Mutating an antibody Fv against a Pipefishvirus helix-turn-helix DNA binding protein

Target sequence: MTTTTEAGSTASDEQKPKRNPPVYTDGLGEMLRSIRLYTGLSKVGMAVQMKVAVRTYQRVEAGDDEMPPGFLDTAQAIADRFDNEVADTIAVAEGMLGDSTGTVTIEVSGDPRNEWTRAVLGRAAFESGSITPILSGKAPTREAG

Starting Fv: VH: QVQLVQSGAEVKKPGSSVKVSCKASGGTFSNKLISWVRQAPGQGLEWMGWINAKSGYTNYAQKFQGRVIITADESSNTAYMELNSLKSEDTAVYYCAKDPIEQYGDDIYYGFRGFDIWGQGTMVTVSS VL: DIVLTQTPLSLPVSLGDQASISCRSSQSLLYSNIPSYLHWYLQKPGQSPKLLIYKASNRASGVPDRFSGSGSGTDFTLKISRVEAEDLGVYFCSQENFLKPFTFGAGTKLELK

Structure prediction before any mutation:
Amino acid sequence: MTTTTEAGSTASDEQKPKRNPPVYTDGLGEMLRSIRLYTGLSKVGMAVQMKVAVRTYQRVEAGDDEMPPGFLDTAQAIADRFDNEVADTIAVAEGMLGDSTGTVTIEVSGDPRNEWTRAVLGRAAFESGSITPILSGKAPTREAG
Amino acid sequence: QVQLVQSGAEVKKPGSSVKVSCKASGGTFSNKLISWVRQAPGQGLEWMGWINAKSGYTNYAQKFQGRVIITADESSNTAYMELNSLKSEDTAVYYCAKDPIEQYGDDIYYGFRGFDIWGQGTMVTVSS
Amino acid sequence: DIVLTQTPLSLPVSLGDQASISCRSSQSLLYSNIPSYLHWYLQKPGQSPKLLIYKASNRASGVPDRFSGSGSGTDFTLKISRVEAEDLGVYFCSQENFLKPFTFGAGTKLELK
Repeated sequence: MTTTTEAGSTASDEQKPKRNPPVYTDGLGEMLRSIRLYTGLSKVGMAVQMKVAVRTYQRVEAGDDEMPPGFLDTAQAIADRFDNEVADTIAVAEGMLGDSTGTVTIEVSGDPRNEWTRAVLGRAAFESGSITPILSGKAPTREAG
Repeated sequence: QVQLVQSGAEVKKPGSSVKVSCKASGGTFSNKLISWVRQAPGQGLEWMGWINAKSGYTNYAQKFQGRVIITADESSNTAYMELNSLKSEDTAVYYCAKDPIEQYGDDIYYGFRGFDIWGQGTMVTVSS
Repeated sequence: DIVLTQTPLSLPVSLGDQASISCRSSQSLLYSNIPSYLHWYLQKPGQSPKLLIYKASNRASGVPDRFSGSGSGTDFTLKISRVEAEDLGVYFCSQENFLKPFTFGAGTKLELK
């Protein structure tokens, strides 16, 4: 539906009429956003995980386009995988530490394509206190042993 | 320098189990990962799992989950790999190998240097 | 699992030749996961593998400087500047990962023509 009705804007009274209003599934783009923020992914990163075009993801999250069937289920599956990887990361680190009171230092790349791993490591670090993520190439110089 | 000495060759029947030992000498395994890797005749290398010898924590390759048990006895500097329900395709040389983990104070830094020390290998033959 | 593909599978050489062996990873070892590290091993007949190169380009202790490693991400190369008789055997690349199974390439047999 192309809307020609413009709400009484005080600054844009010469604006052309709006396009068809978006079709919402009861505003559930906000739930999609909530799931994304839970994982700490950017919109680009979430779109990559969902295997959709970034523009499509952005519009659905914003409520500008109709949410495709199964989008929330797909997003929830991504959050579930995120939780599982966080738990696995903590379990391995704690297994390595045993009774030690320190942390496992893990190098990670700052490349934007590494966003998933950085999100998992960041969550694991905060939840457990057992992991210290560092940028690649910033590790301490090894001491003779 | 640390050396890894493995138990001797074994001949087994299908359906049985084998337990291979790997003893460190000239040092300890504490705070080290010990991996088990096998090599079927004329084939490549296949990782089976690792153990942290101090904590006893294990991580198994999915293929072997449920059939392999890796253990360690820190007091004797010995790790063990037990493989159950043997089949003929389990005929292989089984190696233990040690990855150095670096410690800085209370923190562990693992820089994944690869397997710098290998045992001599244990041939396990599974045949009727 | 991270699959490592080595080429060639067999590399016939004459002594003194330069040799080059490739290892390609099915996933980036740098960008898409908790970091993986790429290593190279030499296995001589009847022996355990021996570490040659760790973290793509660092020579292990006692390894001659005619061996060099390079690459990152998905494409890695081992070079031998002048092959000697003691260099003959099977070369494996491997990767280690904090969460994923450790994996090996199928091997490259370096052999005399």

In the starting model, VH CDR2 and VL CDR3 covered a target helix bearing Thr89, Val92 and Met96. VH CDR3 ran along the target strand around Thr105 and Glu107, and VL CDR1 reached target Asp111, Arg113, Thr117 and Leu121. Binder residues carry a VH or VL label, unlabelled residues are the target's, and numbering is sequential along each chain. Every structure and change in binding described here was computed, and none was measured.

The first mutant had alanine in place of VH Glu102, asparagine in place of VH Asp106 and isoleucine in place of VH Asp107, and it ranked lower than the start. No reliable pose emerged. VH Asp107 had hydrogen-bonded to the Thr103 backbone, which an isoleucine side chain cannot do, so that loss may have contributed.

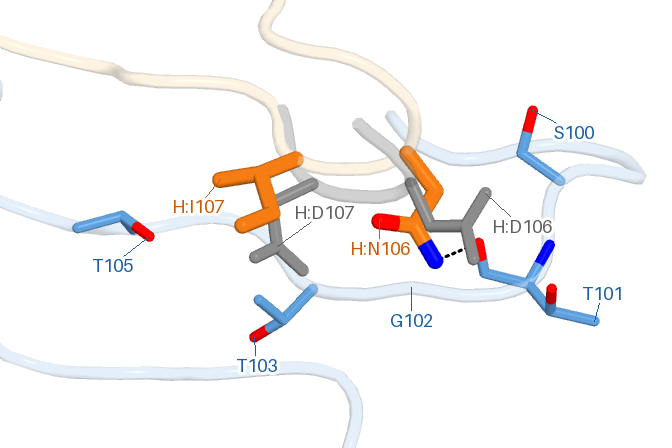
VH Asn106 and VH Ile107 near target Ser100 to Thr103 and Thr105, with old side chains gray, new ones orange and target residues blue. These views use one predicted model apiece and draw its polar contacts as dashes; some don't hold up in repeat predictions, and the text doesn't count them.

Glycine in place of VL Leu30 left the modelled interaction about the same, and the start remained the incumbent. The leucine had only grazed Ser109 and Asn114, so there was probably little to lose.

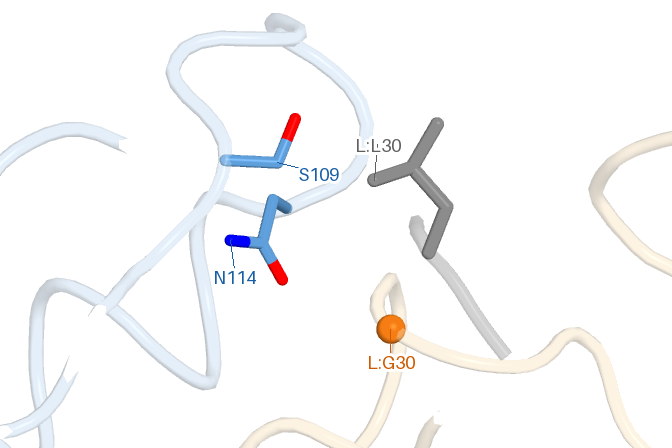
Glycine in place of VL Leu30, beside target Ser109 and Asn114.

With aspartate in place of both VH Asn52 and VH Glu102, and asparagine in place of VH Tyr109, the modelled interaction became much weaker. The complex could not be placed with confidence. VH Asn52 had bonded to the Met96 backbone, and VH Tyr109 had lain against Thr105 and Glu107, hydrogen-bonding to the latter. Losing the amide donor or the aromatic ring could have mattered.

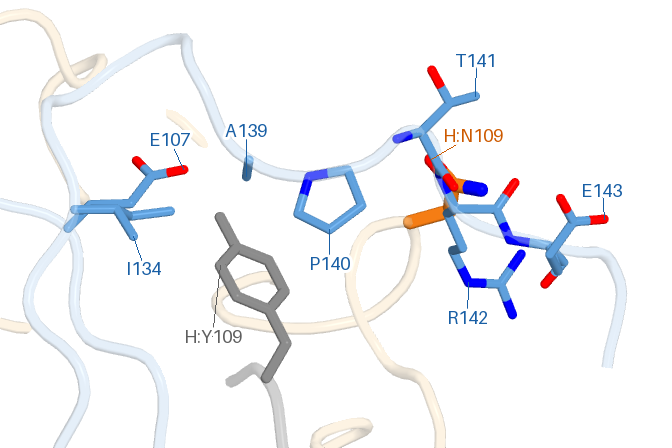
Asparagine in place of VH Tyr109, overlaid on the earlier pose near target Glu107, Ile134 and Ala139 to Glu143.

Glutamate in place of VH Asp106, aspartate in place of VH Tyr109 and glycine in place of VL Phe98 together ranked far lower, again without a dependable pose. VL Phe98 had nestled among Thr89, Val92, Ala93, Met96, Val104 and Ile106. Glycine would leave that largely hydrophobic patch unfilled, while VH Asp109 would bring a like charge near Glu107. Either might explain the drop.

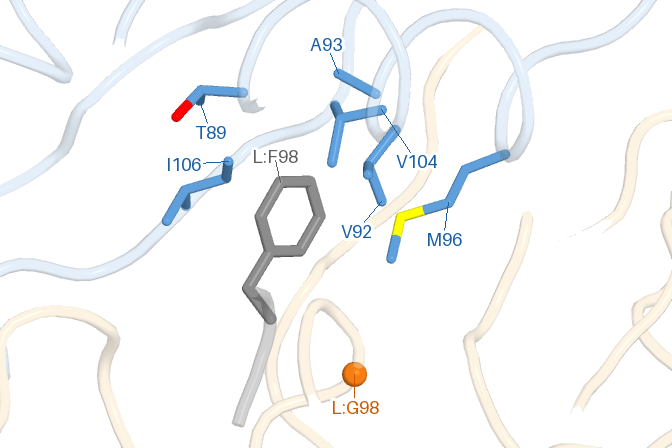
Glycine in place of VL Phe98, among target Thr89, Val92, Ala93, Met96, Val104 and Ile106.

A mutant with glycine in place of both VL Leu30 and VL Ile34, plus glutamate in place of VL Tyr31, ranked lower. Its pose was too uncertain to read. Previously VL Tyr31 had rested on Asp111 and Arg113, and VL Ile34 on Leu121. Lost packing or a floppier loop were plausible causes.

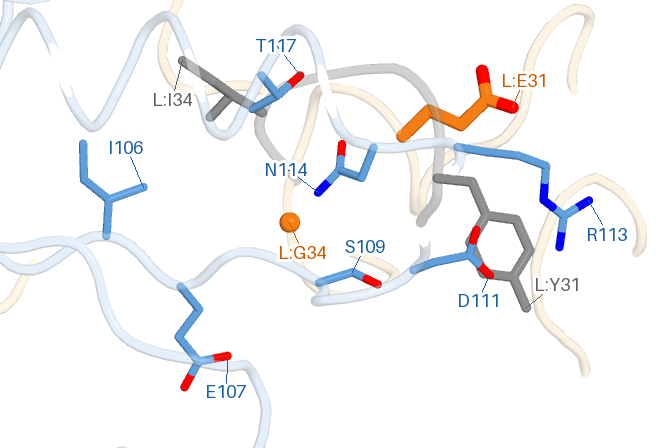
VL Glu31 and VL Gly34, overlaid on the earlier pose near target Asp111, Arg113, Asn114 and Thr117.

On its own, glutamate in place of VL Tyr31 strengthened the modelled interaction, and this mutant became the incumbent. The glutamate left Asp111, stayed against Arg113, reached Val48 and bonded to Gln49 through its backbone. Elsewhere, VH Tyr110 gained a backbone bond with Glu107, VH Phe112 met Ile106, and VL Leu30 met Asp111. An acid may suit the neighbourhood of Arg113, although no salt bridge appeared. The preceding loss therefore probably involved the glycines.

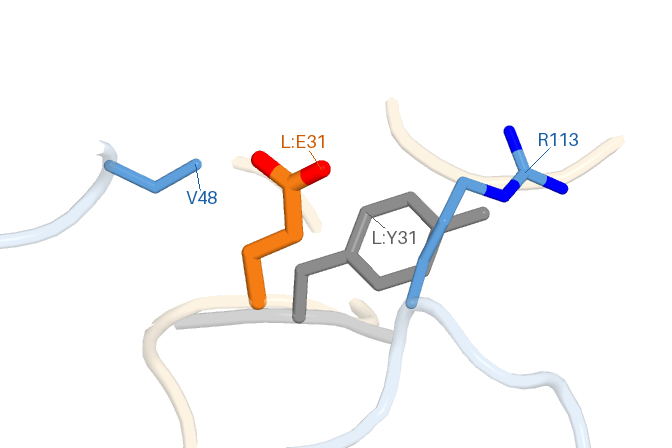
Glutamate in place of VL Tyr31 near target Val48 and Arg113, with the old binder overlaid on the new pose.

Leucine in place of VH Tyr104, threonine in place of VH Ile108 and leucine in place of VL Ile34 ranked lower than the new incumbent. VH Thr108 kept the backbone bonds to Thr103 and Thr105 but lost the isoleucine's packing against Met96, Leu97 and Val104. VH Leu104 touched Pro140 instead of Arg142, and VL Leu34 still met Val120. Hydrogen bonds to Thr101 and Glu107 also disappeared, suggesting a looser hold on the strand despite a new salt bridge from VH Glu102 to Arg142.

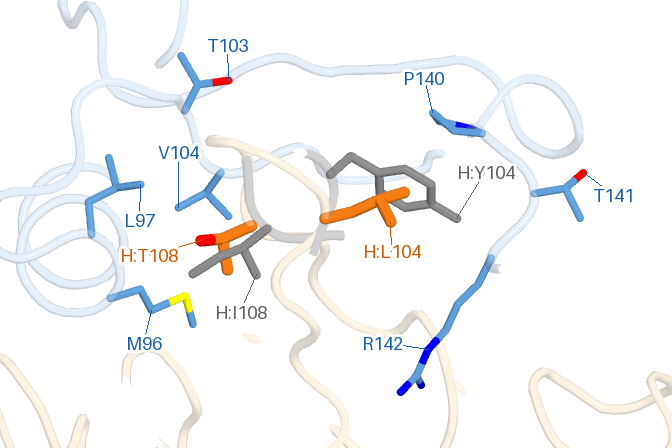
VH Thr108 and VH Leu104 with target Met96, Leu97, Val104 and Pro140 to Arg142.

Glycine in place of VH Tyr57, lysine in place of VH Glu102 and phenylalanine in place of VH Tyr104 hardly moved the ranking and were not kept. The packing of VH Tyr57 against Val92 and Gly95 largely vanished, and VH Ser55 lost its bond to Gly95. However, VH Phe104 preserved the Arg142 contact and VL Phe98 gained Val104, so losses and gains may have cancelled.

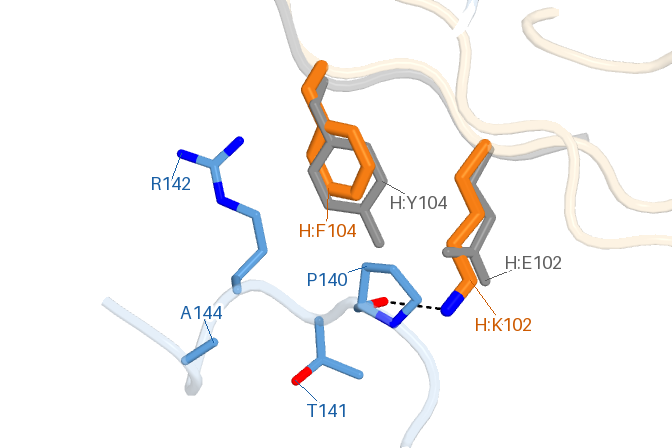
VH Phe104 and VH Lys102 beside target Pro140, Thr141, Arg142 and Ala144.

Tyrosine in place of VL Phe98 weakened the modelled interaction. The phenylalanine had touched Thr89, Val92, Met96 and Ile106, whereas the tyrosine held only Thr89, to which it hydrogen-bonded. VL Ile34 also lost Val120. The added hydroxyl apparently fitted poorly in this hydrophobic patch, and its bond did not repay the lost packing.

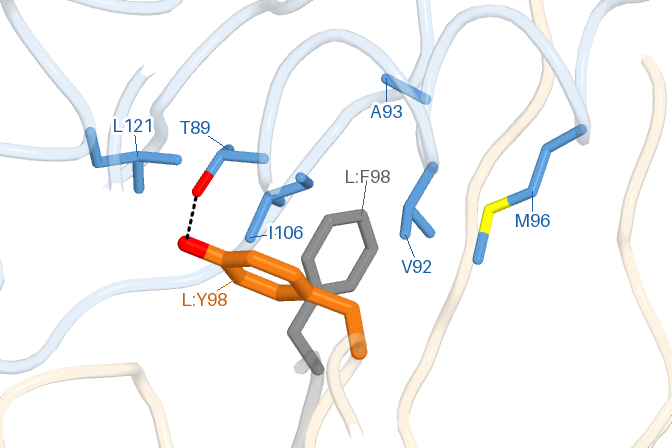
Tyrosine in place of VL Phe98, with target Thr89, Val92, Met96 and Ile106.

The mutant with phenylalanine in place of VH Asn52, isoleucine in place of VH Asp99 and leucine in place of VH Gly111 ranked higher and took over as incumbent. VH Asn52 had by then only skimmed Met96; the ring packed against it, as did VH Ser55. VH Ile99 made no lasting contact, and VH Leu111 just brushed Glu107 and Ala139. Aromatic packing on methionine was the most visible explanation, though it was not isolated. The gain came even as VH Tyr109 let go of Glu107 and VH Tyr110 of Met96.

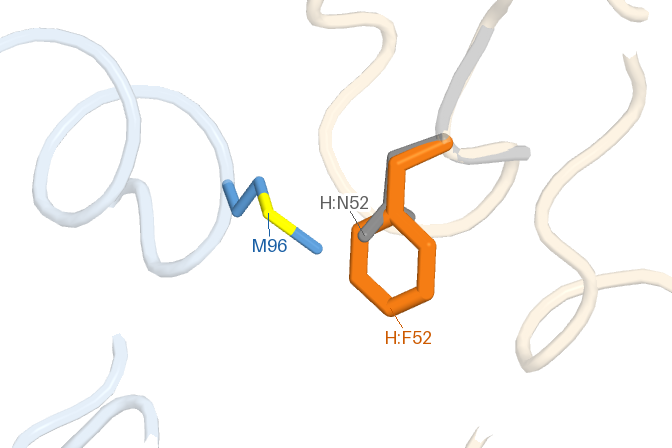
Phenylalanine in place of VH Asn52, beside target Met96.

Arginine in place of VH Ser55, isoleucine in place of VH Asp106 and aspartate in place of VL Leu30 made the modelled interaction weaker. VH Arg55 kept the bond to the Gly95 backbone but not to that of Met96, and VH Ile106 replaced a hydrogen bond to Thr101 with simple packing. VL Asp30 traded contacts with Asp111 and Asn114 for a salt bridge to Arg113, while VL Tyr37 lost its bond to Ser109. The missing hydrogen bonds may have outweighed the new charge pair.

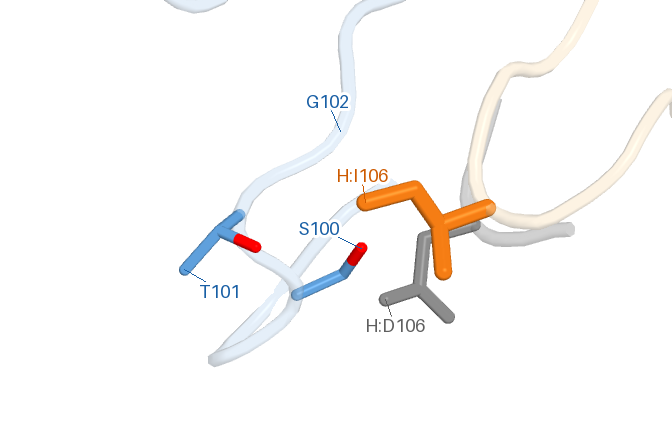
Isoleucine in place of VH Asp106, near target Ser100, Thr101 and Gly102.

Next came threonine in place of VH Tyr104, methionine in place of VL Phe98 and lysine in place of VL Leu99, which ranked lower. VH Thr104 lacked the tyrosine's bond to the Thr141 backbone. VL Met98 retained Val92 and Ile106 but not Thr89 or Met96, and VL Lys99 retained Asp88 but not Glu85 or Thr89. Thinner coverage of the helix was a likely contributor, and the lysine formed no compensating salt bridge.

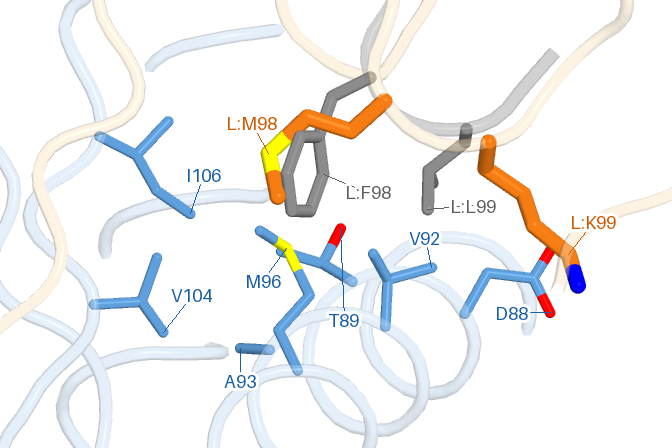
VL Met98 and VL Lys99 with target Asp88, Thr89, Val92, Met96 and Ile106.

With tyrosine in place of VH Leu33, glutamine in place of VL Pro35 and arginine in place of VL Tyr37, the modelled interaction grew weaker. VL Gln35 gave up Leu121 but added bonds to the Glu107 and Ser109 backbones, and VL Arg37 bonded to Ser136 instead of Ser109. VH Tyr33 newly reached Met96, while VH Trp50 lost Val92 and Met96, and VH Ser55 stopped packing against Met96. The tyrosine may have crowded out better-placed neighbours.

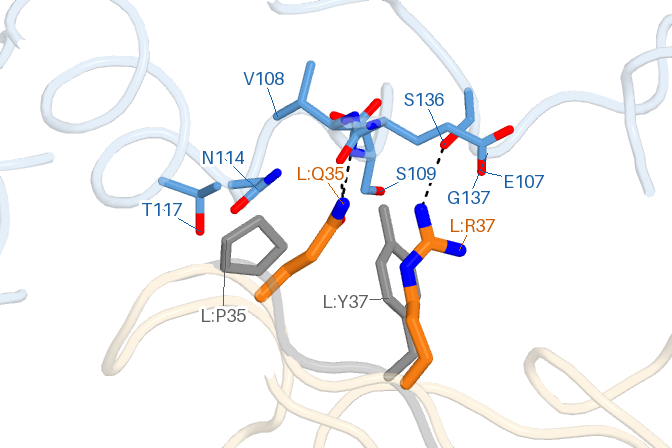
VL Gln35 and VL Arg37 near target Glu107, Val108, Ser109, Thr117 and Ser136.

Leucine in place of VH Ile101, methionine in place of VH Glu102 and glycine in place of VL Pro35 gave a stronger modelled interaction and a new incumbent. Where VH Glu102 had met only Arg142, the methionine lay along Pro140 to Glu143, and VH Lys32 gained a salt bridge to Glu143. A flexible, uncharged side chain may have let the target's tail settle closer. VH Leu101 made only glancing contacts, and VL Gly35 exchanged packing against Thr117 and Leu121 for a backbone bond to Thr117. The separate contributions remained unresolved.

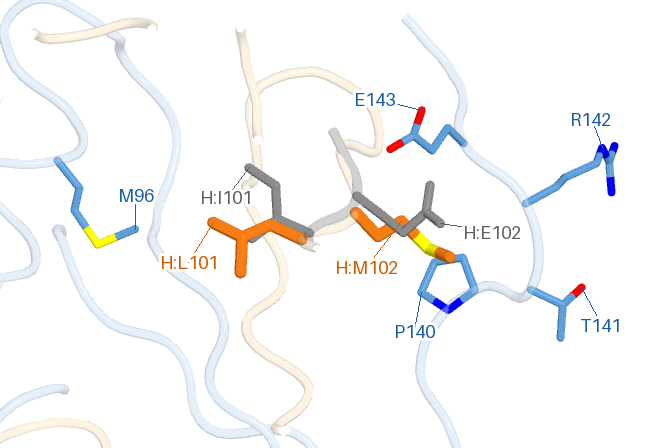
VH Met102 and VH Leu101 with target Met96 and Pro140 to Glu143.

Serine in place of VH Asp107, isoleucine in place of VL Leu30 and asparagine in place of VL Ser32 ranked about level with the incumbent, which stayed. VH Ser107 lost the bond to Thr103, and VL Ile30 kept Arg113 while swapping Asp111 for Asn114. VL Asn32 bonded to Gln49 instead of Arg81 and Trp116. These exchanges seemed to balance, suggesting that the VH Asp107 bond was dispensable here.

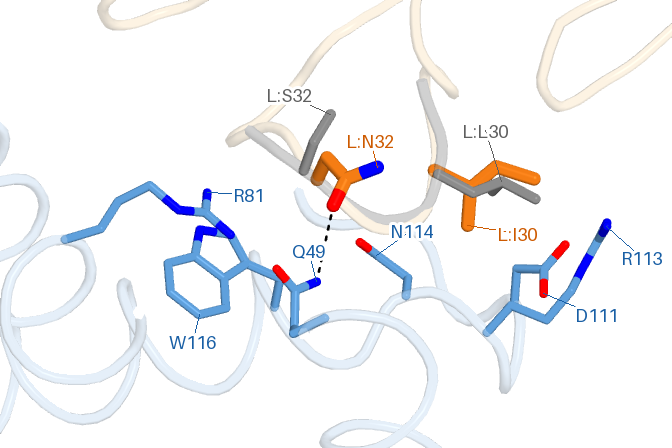
VL Ile30 and VL Asn32 near target Gln49, Arg81, Asp111, Arg113, Asn114 and Trp116.

The best design overall carried VH Phe52, VH Ile99, VH Leu101, VH Met102, VH Leu111, VL Glu31 and VL Gly35. It ranked far higher than the start, and its interface was predicted with confidence.

Final Fv: VH: QVQLVQSGAEVKKPGSSVKVSCKASGGTFSNKLISWVRQAPGQGLEWMGWIFAKSGYTNYAQKFQGRVIITADESSNTAYMELNSLKSEDTAVYYCAKIPLMQYGDDIYYLFRGFDIWGQGTMVTVSS VL: DIVLTQTPLSLPVSLGDQASISCRSSQSLLESNIGSYLHWYLQKPGQSPKLLIYKASNRASGVPDRFSGSGSGTDFTLKISRVEAEDLGVYFCSQENFLKPFTFGAGTKLELK

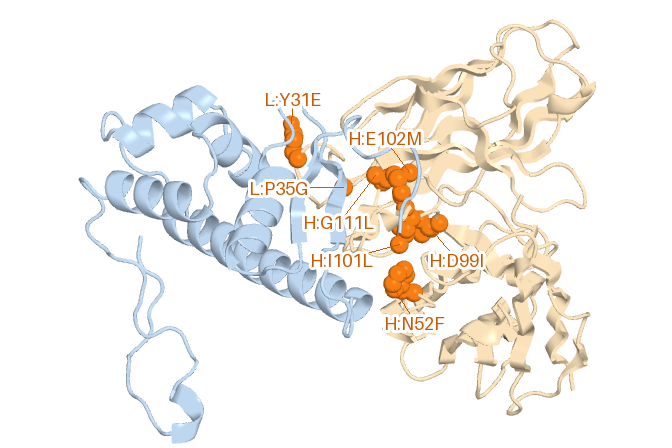
The whole final complex, with the target pale blue, the binder pale orange and side chains that differ from the start as orange spheres.

The predictions favored hydrophobic cover for the target helix around Val92 and Met96, supplied by VL Phe98, VH Trp50 and VH Phe52. The evidence was clearest at VL Phe98, where even tyrosine ranked lower. Along the target strand, they favored backbone pairing through VH Ile108 and VH Tyr110, flanked by the rings of VH Tyr109 and VH Phe112, with VH Arg113 and VL Lys55 offering positive charge to Glu107. At the edges, they favored glutamate at VL position 31 and, less certainly, methionine at VH position 102 against the target's tail. VL Leu30 could be trimmed with little effect.

Judging mostly from combined mutations, the changes to avoid were replacing VL Phe98, putting small polar residues at VH positions 108 or 109, stripping VL Ile34 to glycine, and crowding VH Trp50. New hydrogen bonds or salt bridges often failed to rescue predicted binding when established packing was lost with them.